Scientist: The target is an ABM domain-containing protein from Pseudoalteromonas, possibly just one domain of it. The site spans helices, strands and the loop residues between them, and the binder is a nanobody, numbered sequentially along its chain.

Target sequence: MSTNYVEIATFKLANGVTEADFLEQNEHFMAYIKAQPGLLYRSVSKHADSGVYTDLVYWNTLDDAKRVQAAFEHEPVCQQFAALIDKDSLSLALTEVVAQTPCSE

Starting nanobody: QVQLQESGGGLVQAGGSLRLSCAASGTTAFIKRTGWYRQAPGKERELVASITNKGETNYADSVKGRFTISRDNAKNTVYLQMNSLKPEDTAVYYCAVRGAFIPDDEGEYHYWGQGTQVTVSS

Structure prediction before any mutation:
Amino acid sequence: MSTNYVEIATFKLANGVTEADFLEQNEHFMAYIKAQPGLLYRSVSKHADSGVYTDLVYWNTLDDAKRVQAAFEHEPVCQQFAALIDKDSLSLALTEVVAQTPCSE
Amino acid sequence: QVQLQESGGGLVQAGGSLRLSCAASGTTAFIKRTGWYRQAPGKERELVASITNKGETNYADSVKGRFTISRDNAKNTVYLQMNSLKPEDTAVYYCAVRGAFIPDDEGEYHYWGQGTQVTVSS
Repeated sequence: MSTNYVEIATFKLANGVTEADFLEQNEHFMAYIKAQPGLLYRSVSKHADSGVYTDLVYWNTLDDAKRVQAAFEHEPVCQQFAALIDKDSLSLALTEVVAQTPCSE
Repeated sequence: QVQLQESGGGLVQAGGSLRLSCAASGTTAFIKRTGWYRQAPGKERELVASITNKGETNYADSVKGRFTISRDNAKNTVYLQMNSLKPEDTAVYYCAVRGAFIPDDEGEYHYWGQGTQVTVSS
């Protein structure tokens, strides 16, 4: 069995970007990431008070996560998604999953 | 990927000025922070100044009031204006960039230039 990895990103939206703008572009980004080998699960959540978003992406293997990471800056859809994010606010971790519940649905 | 090209180094007398330039190319939209480092012979590389996307700056104590970092976003270029130069400022100066969307524990700066020599004679 492979060791799963999770990317954990937290960020605010760039000045002048609404949540509706972000979610619209997120649909295009979602189509891209769904096609990537090794994607297991992704969710984007928001802390209402702070306006901080959390983007969780689960990968089958570290190599899967690293391949997408290396390609990210060169993909037009990723560039468009990234433009909506306040990069000064961005925190990103890539960590090993040591326990999780299986998807029952 | 980001490529960095430094320029503007040279020989200058103490009390003089130089302006270093760091021109970035490639995936420049993914730059989070740019810094200038320097390394004198036999010494460790040290951060001299940094600037964020919002324009927030930080300086080493040894250069505060003498050096100014600035950014021209249209040219993807970061400058280091060095005034009141001292012989102690003699070093190779390196431009460095922190990439956005790279995990935080994979280093503070991810792309480096080749360096430019600054020599301050007394």

Colleague: All the structures and effects on binding here are a prediction model's estimates, not measurements.

Scientist: The first round changes the binder's lysine 32 to asparagine in CDR1 and lysine 54 to arginine in CDR2. What happens?

Colleague: The variant is much less likely to bind, by the model, and has no reliable placement. Lys32 originally touches the target's Lys87 and Asp88 and hydrogen-bonds to its Leu90 backbone, while Lys54 forms a salt bridge with its Asp86. Either substitution could be responsible.

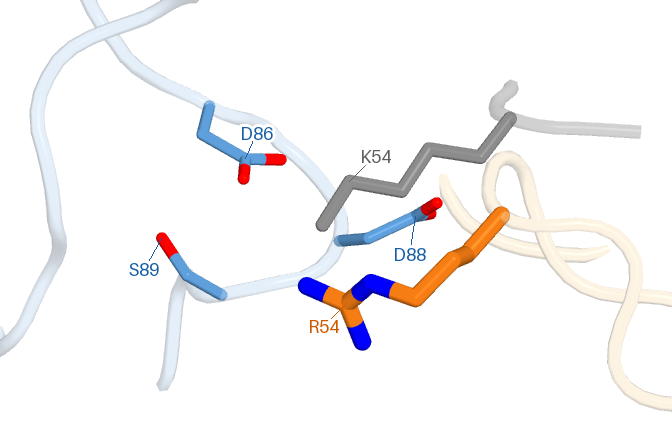
Lysine 54 to arginine near Asp86 and Asp88, with the old side chain gray, the new one orange and target residues blue. Throughout, dashed lines are the polar contacts of just the one model drawn; the discussion ignores those that don't recur across predictions.

Scientist: What about phenylalanine 101 to isoleucine, in CDR3?

Colleague: Binding becomes far less likely, and the model cannot settle on a pose. The ring lies against the target's Phe72, Ala82, Ile85, Lys87 and Leu90, a mostly hydrophobic patch that a smaller, branched side chain probably cannot fill.

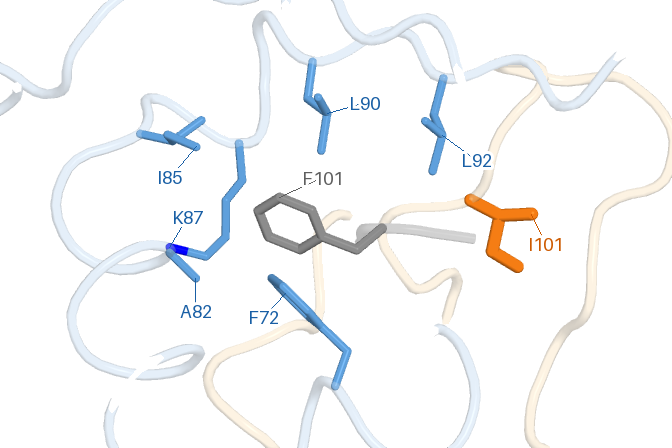
Phenylalanine 101 to isoleucine, laid onto the earlier pose, near the target's Phe72, Ile85 and Leu90.

Scientist: And lysine 54 to serine?

Colleague: By the model, that is more likely to bind, so it becomes the best design so far. The salt bridge to the target's Asp86 goes, as does Phe101's contact with the target's Lys87. Serine keeps the backbone hydrogen bond to the target's Asp88 and adds another, so a short hydroxyl may suit this spot better than a flexible charge.

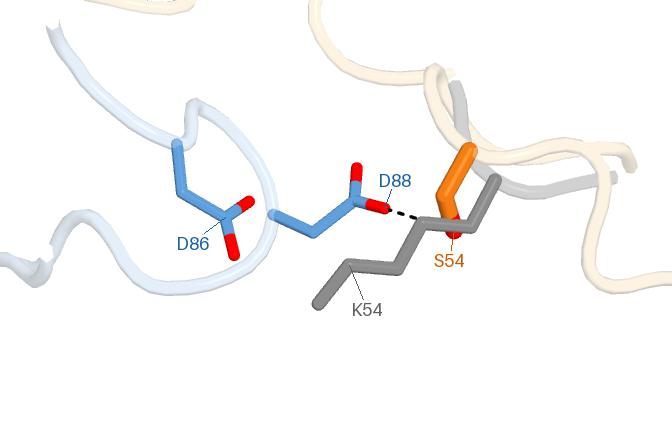
Lysine 54 to serine beside the target's Asp86 and Asp88.

Scientist: On that design, what do phenylalanine 30 to leucine in CDR1 and threonine 52 to asparagine in CDR2 do?

Colleague: Together they raise the predicted likelihood of binding, and both are kept. Leu30 holds on to the target's Phe72 and Glu73 but gives up Gln79 and Ala82. Asn52 rests against the target's Asp88, which threonine only grazes, and the binder's Asn53 gains a hydrogen bond to it. Neither substitution can be credited separately.

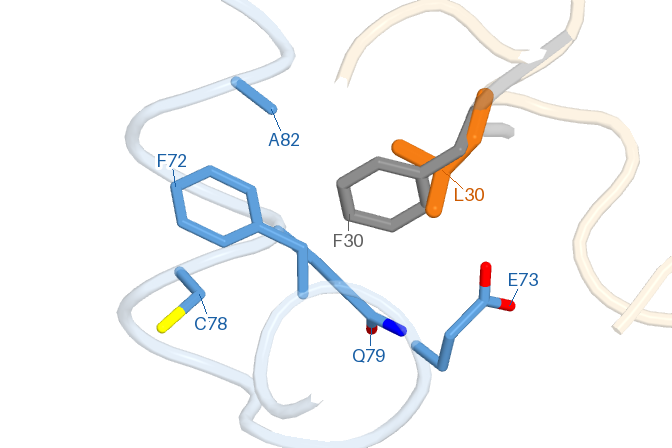
Phenylalanine 30 to leucine near the target's Phe72, Glu73, Gln79 and Ala82.

Scientist: Next is isoleucine 102 to serine, in CDR3.

Colleague: The model rates it much less likely to bind. Isoleucine only brushes the target's Gln69 and Leu92, and serine just Leu92. The binder's Asp104 also stops packing against the target's Ser91, so perhaps isoleucine helps shape the loop.

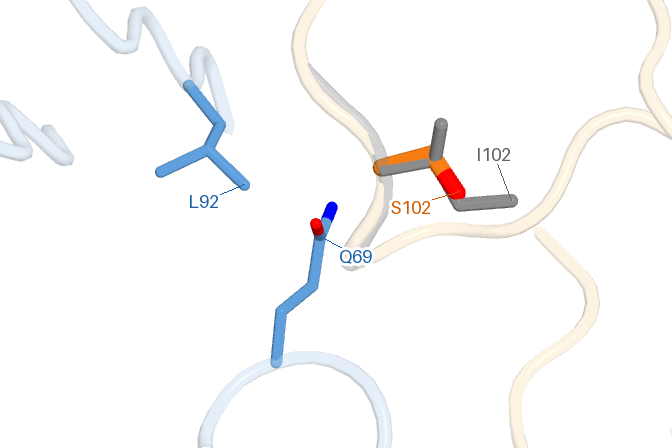
Isoleucine 102 to serine near the target's Gln69 and Leu92.

Scientist: How does alanine 100 to glycine fare, in the same loop?

Colleague: Predicted binding is far less likely. Alanine sits against the target's Lys87, whereas glycine merely skims Lys87 and Leu90, and the binder's Lys32 loses contact with the target's Asp88. Removing the methyl may both leave a gap and loosen the backbone.

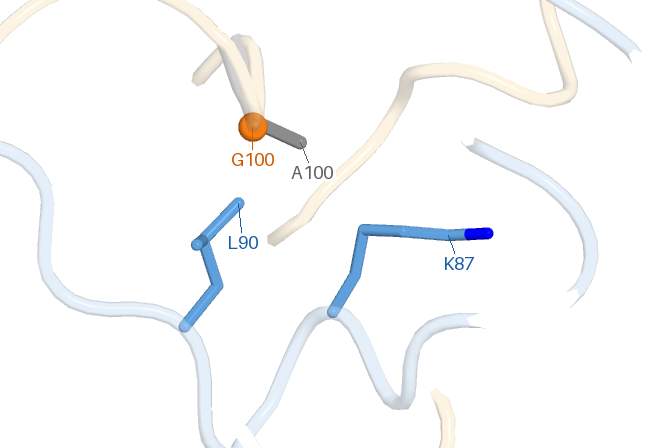
Alanine 100 to glycine beside the target's Lys87 and Leu90.

Scientist: And phenylalanine 101 to valine?

Colleague: It is much less likely to bind, with no dependable pose from the model. In the best design so far, Phe101 covers the hydrophobic patch and its backbone hydrogen-bonds to the target's Gln69. Valine, smaller even than isoleucine, presumably falls short of the patch.

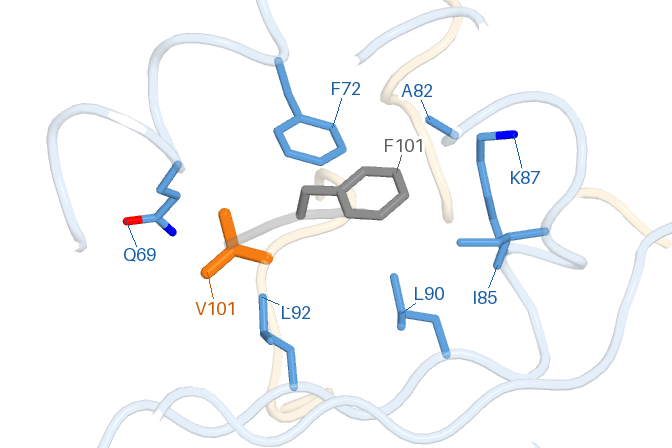
Phenylalanine 101 to valine, laid onto the earlier pose, near the target's Gln69, Phe72, Ile85 and Leu90.

Scientist: What does isoleucine 102 to threonine give?

Colleague: A design far less likely to bind, by the model. Threonine keeps only a faint touch on the target's Leu92, too small a change to explain this. It branches as isoleucine does, so branching alone seems insufficient.

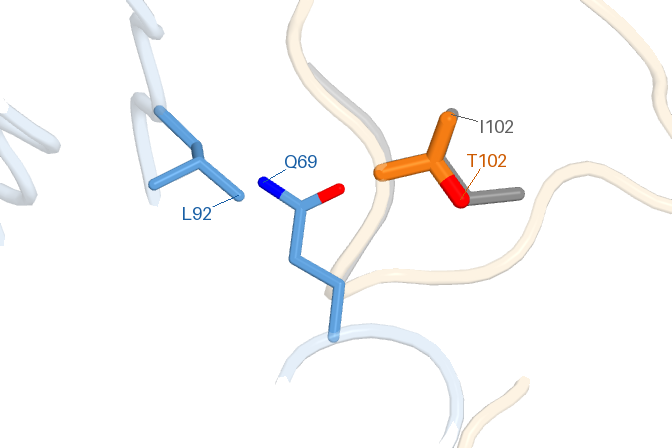
Isoleucine 102 to threonine near the target's Gln69 and Leu92.

Scientist: Then phenylalanine 101 to leucine?

Colleague: The modelled chance of binding drops sharply. Of the ring's target partners, leucine keeps only Phe72. The binder's Leu30 also comes away from the target's Glu73, and Ser54 loses a hydrogen bond to the target's Asp88. Hydrophobicity apparently cannot replace the ring's size and flat shape.

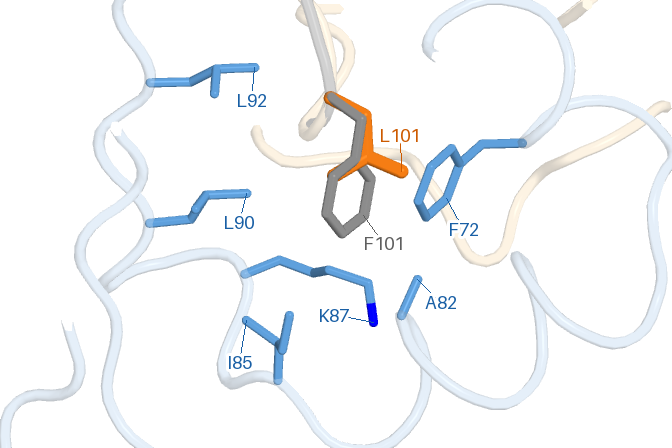
Phenylalanine 101 to leucine near the target's Phe72, Ala82, Ile85 and Leu90.

Scientist: Further along CDR3, what about aspartate 104 to threonine?

Colleague: That is much less likely to bind, the model says. Hydrogen bonds to the target's Leu92 backbone survive, but the one to Ser91 goes, along with packing against both. The binder's Pro103 gains the target's Ala93, while Lys32 loses the target's Lys87. The carboxylate probably fits this strand in a way a hydroxyl cannot.

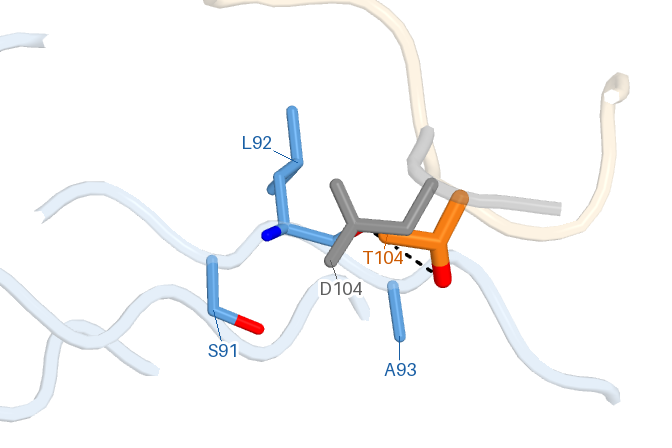
Aspartate 104 to threonine beside the target's Ser91, Leu92 and Ala93.

Scientist: Suppose asparagine 52 to lysine comes with aspartate 104 to methionine?

Colleague: The pair makes binding far less likely, and the model finds no convincing pose. Methionine cannot reproduce aspartate's polar bonds, and lysine may be too long for Asn52's place against the target's Asp88. Their effects cannot be separated.

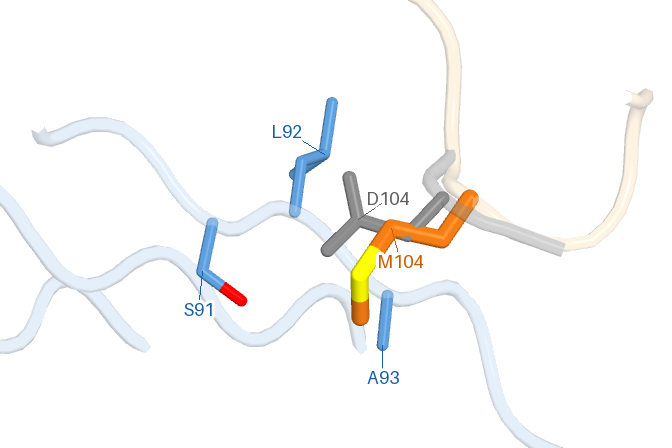
Aspartate 104 to methionine beside the target's Ser91, Leu92 and Ala93.

Scientist: Back in CDR1, what about alanine 29 to leucine?

Colleague: This design is more likely to bind, by the model, and is carried forward. Alanine hardly reaches the target's Lys87, while leucine settles against the target's Gln79. The longer side chain plausibly recovers helix surface left uncovered when Phe30 becomes leucine.

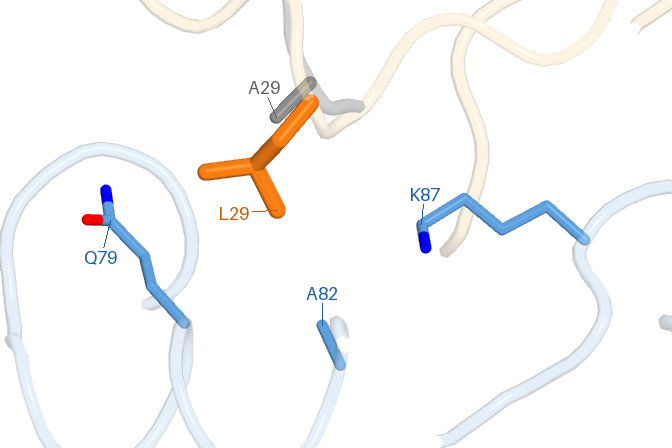
Alanine 29 to leucine near the target's Gln79, Ala82 and Lys87.

Scientist: And asparagine 53 to phenylalanine, in CDR2?

Colleague: Binding is predicted to be much less likely, and the pose becomes uncertain. Asn53 packs against the target's Asp88 and hydrogen-bonds to it through both backbone and side chain. A bulky ring with no polar group probably suits that carboxylate poorly.

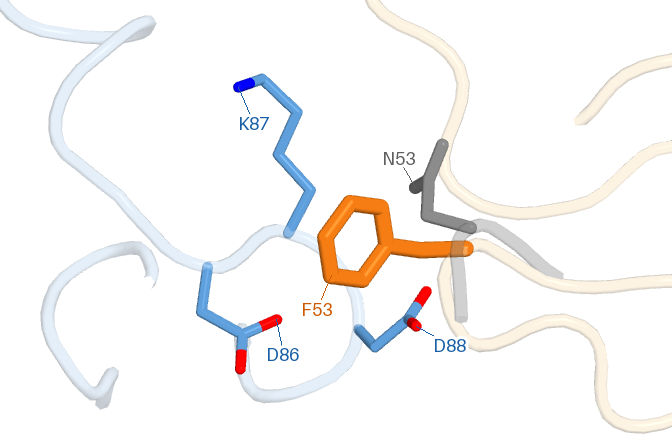
Asparagine 53 to phenylalanine, laid onto the earlier pose, near the target's Asp86, Lys87 and Asp88.

Scientist: What happens with isoleucine 102 to arginine plus tyrosine 109 to alanine, both in CDR3?

Colleague: The model finds it far less likely to bind and cannot place it reliably. Ile102 has only glancing target contacts and Tyr109 no consistent ones, so lost contacts do not explain it.

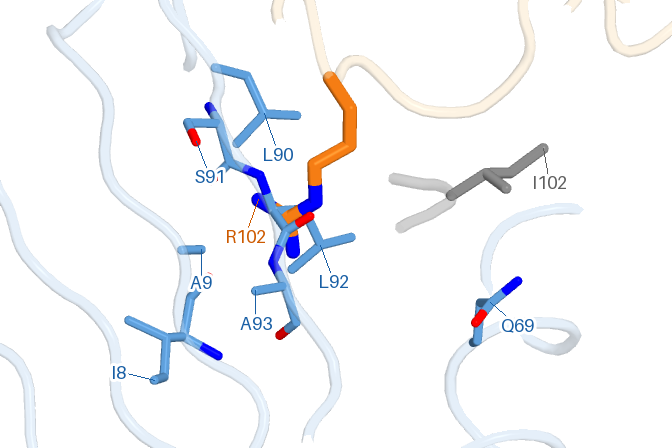
Isoleucine 102 to arginine, laid onto the earlier pose, near the target's Gln69, Ser91 and Leu92.

Scientist: And isoleucine 102 to arginine alone?

Colleague: It is less likely to bind than the best design so far, by the model, though the drop is milder. Arginine grazes the target's Gln69 and Leu92 just as isoleucine does, and its long stem may partly replace isoleucine's bulk. The comparison suggests that Tyr109 matters too, perhaps by supporting the loop.

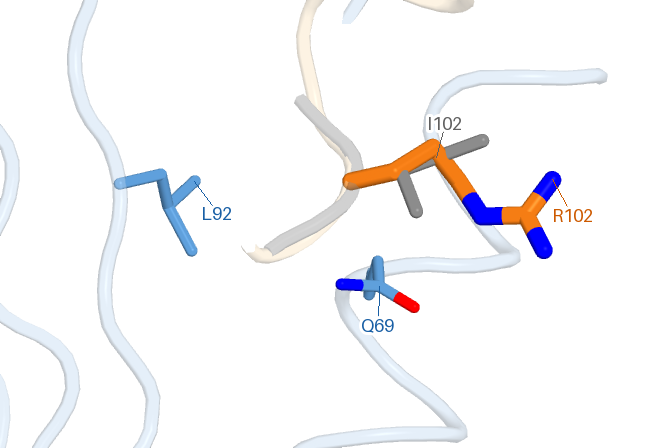
Isoleucine 102 to arginine near the target's Gln69 and Leu92.

Scientist: What about glycine 99 to leucine, in CDR3?

Colleague: Predicted binding is much less likely, with no trustworthy pose. Gly99 has no lasting contact with the target, so contacts offer no explanation. The loop may need glycine's small size or backbone freedom.

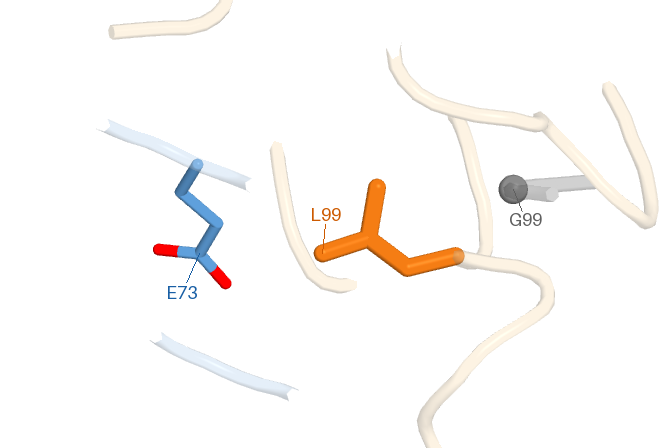
Glycine 99 to leucine near the target's Glu73.

Scientist: Which design is best overall?

Colleague: The one combining alanine 29 to leucine, phenylalanine 30 to leucine, threonine 52 to asparagine and lysine 54 to serine. By the model, it is far more likely to bind than the start, and its interface is confidently predicted.

Final nanobody: QVQLQESGGGLVQAGGSLRLSCAASGTTLLIKRTGWYRQAPGKERELVASINNSGETNYADSVKGRFTISRDNAKNTVYLQMNSLKPEDTAVYYCAVRGAFIPDDEGEYHYWGQGTQVTVSS

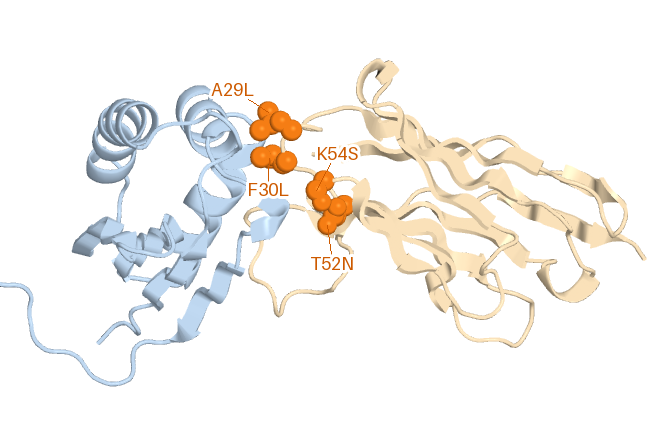
The whole final complex, with the target pale blue, the binder pale orange and side chains that differ from the start as orange spheres.

Scientist: So what does this target want from a binder?

Colleague: The predictions favor an aromatic ring, Phe101, on the target's patch around Phe72, Ile85 and Leu90, with Ala100 against the target's Lys87 and Asp104 bonding to its Ser91 and Leu92. Around the target's Asp88 they favor compact polar side chains: Asn52, Asn53 and Ser54. Leucines at binder positions 29 and 30 cover the target's Gln79, Phe72 and Glu73. The binder also retains Lys32's hydrogen bond to the target's Leu90 backbone and Glu106's salt bridge with the target's Lys66.

They disfavor smaller aliphatic side chains at binder position 101, a ring at 53, glycine at 100 and threonine at 104. They also argue for keeping Gly99, Ile102 and probably Tyr109, which may shape CDR3 despite making little contact with the target.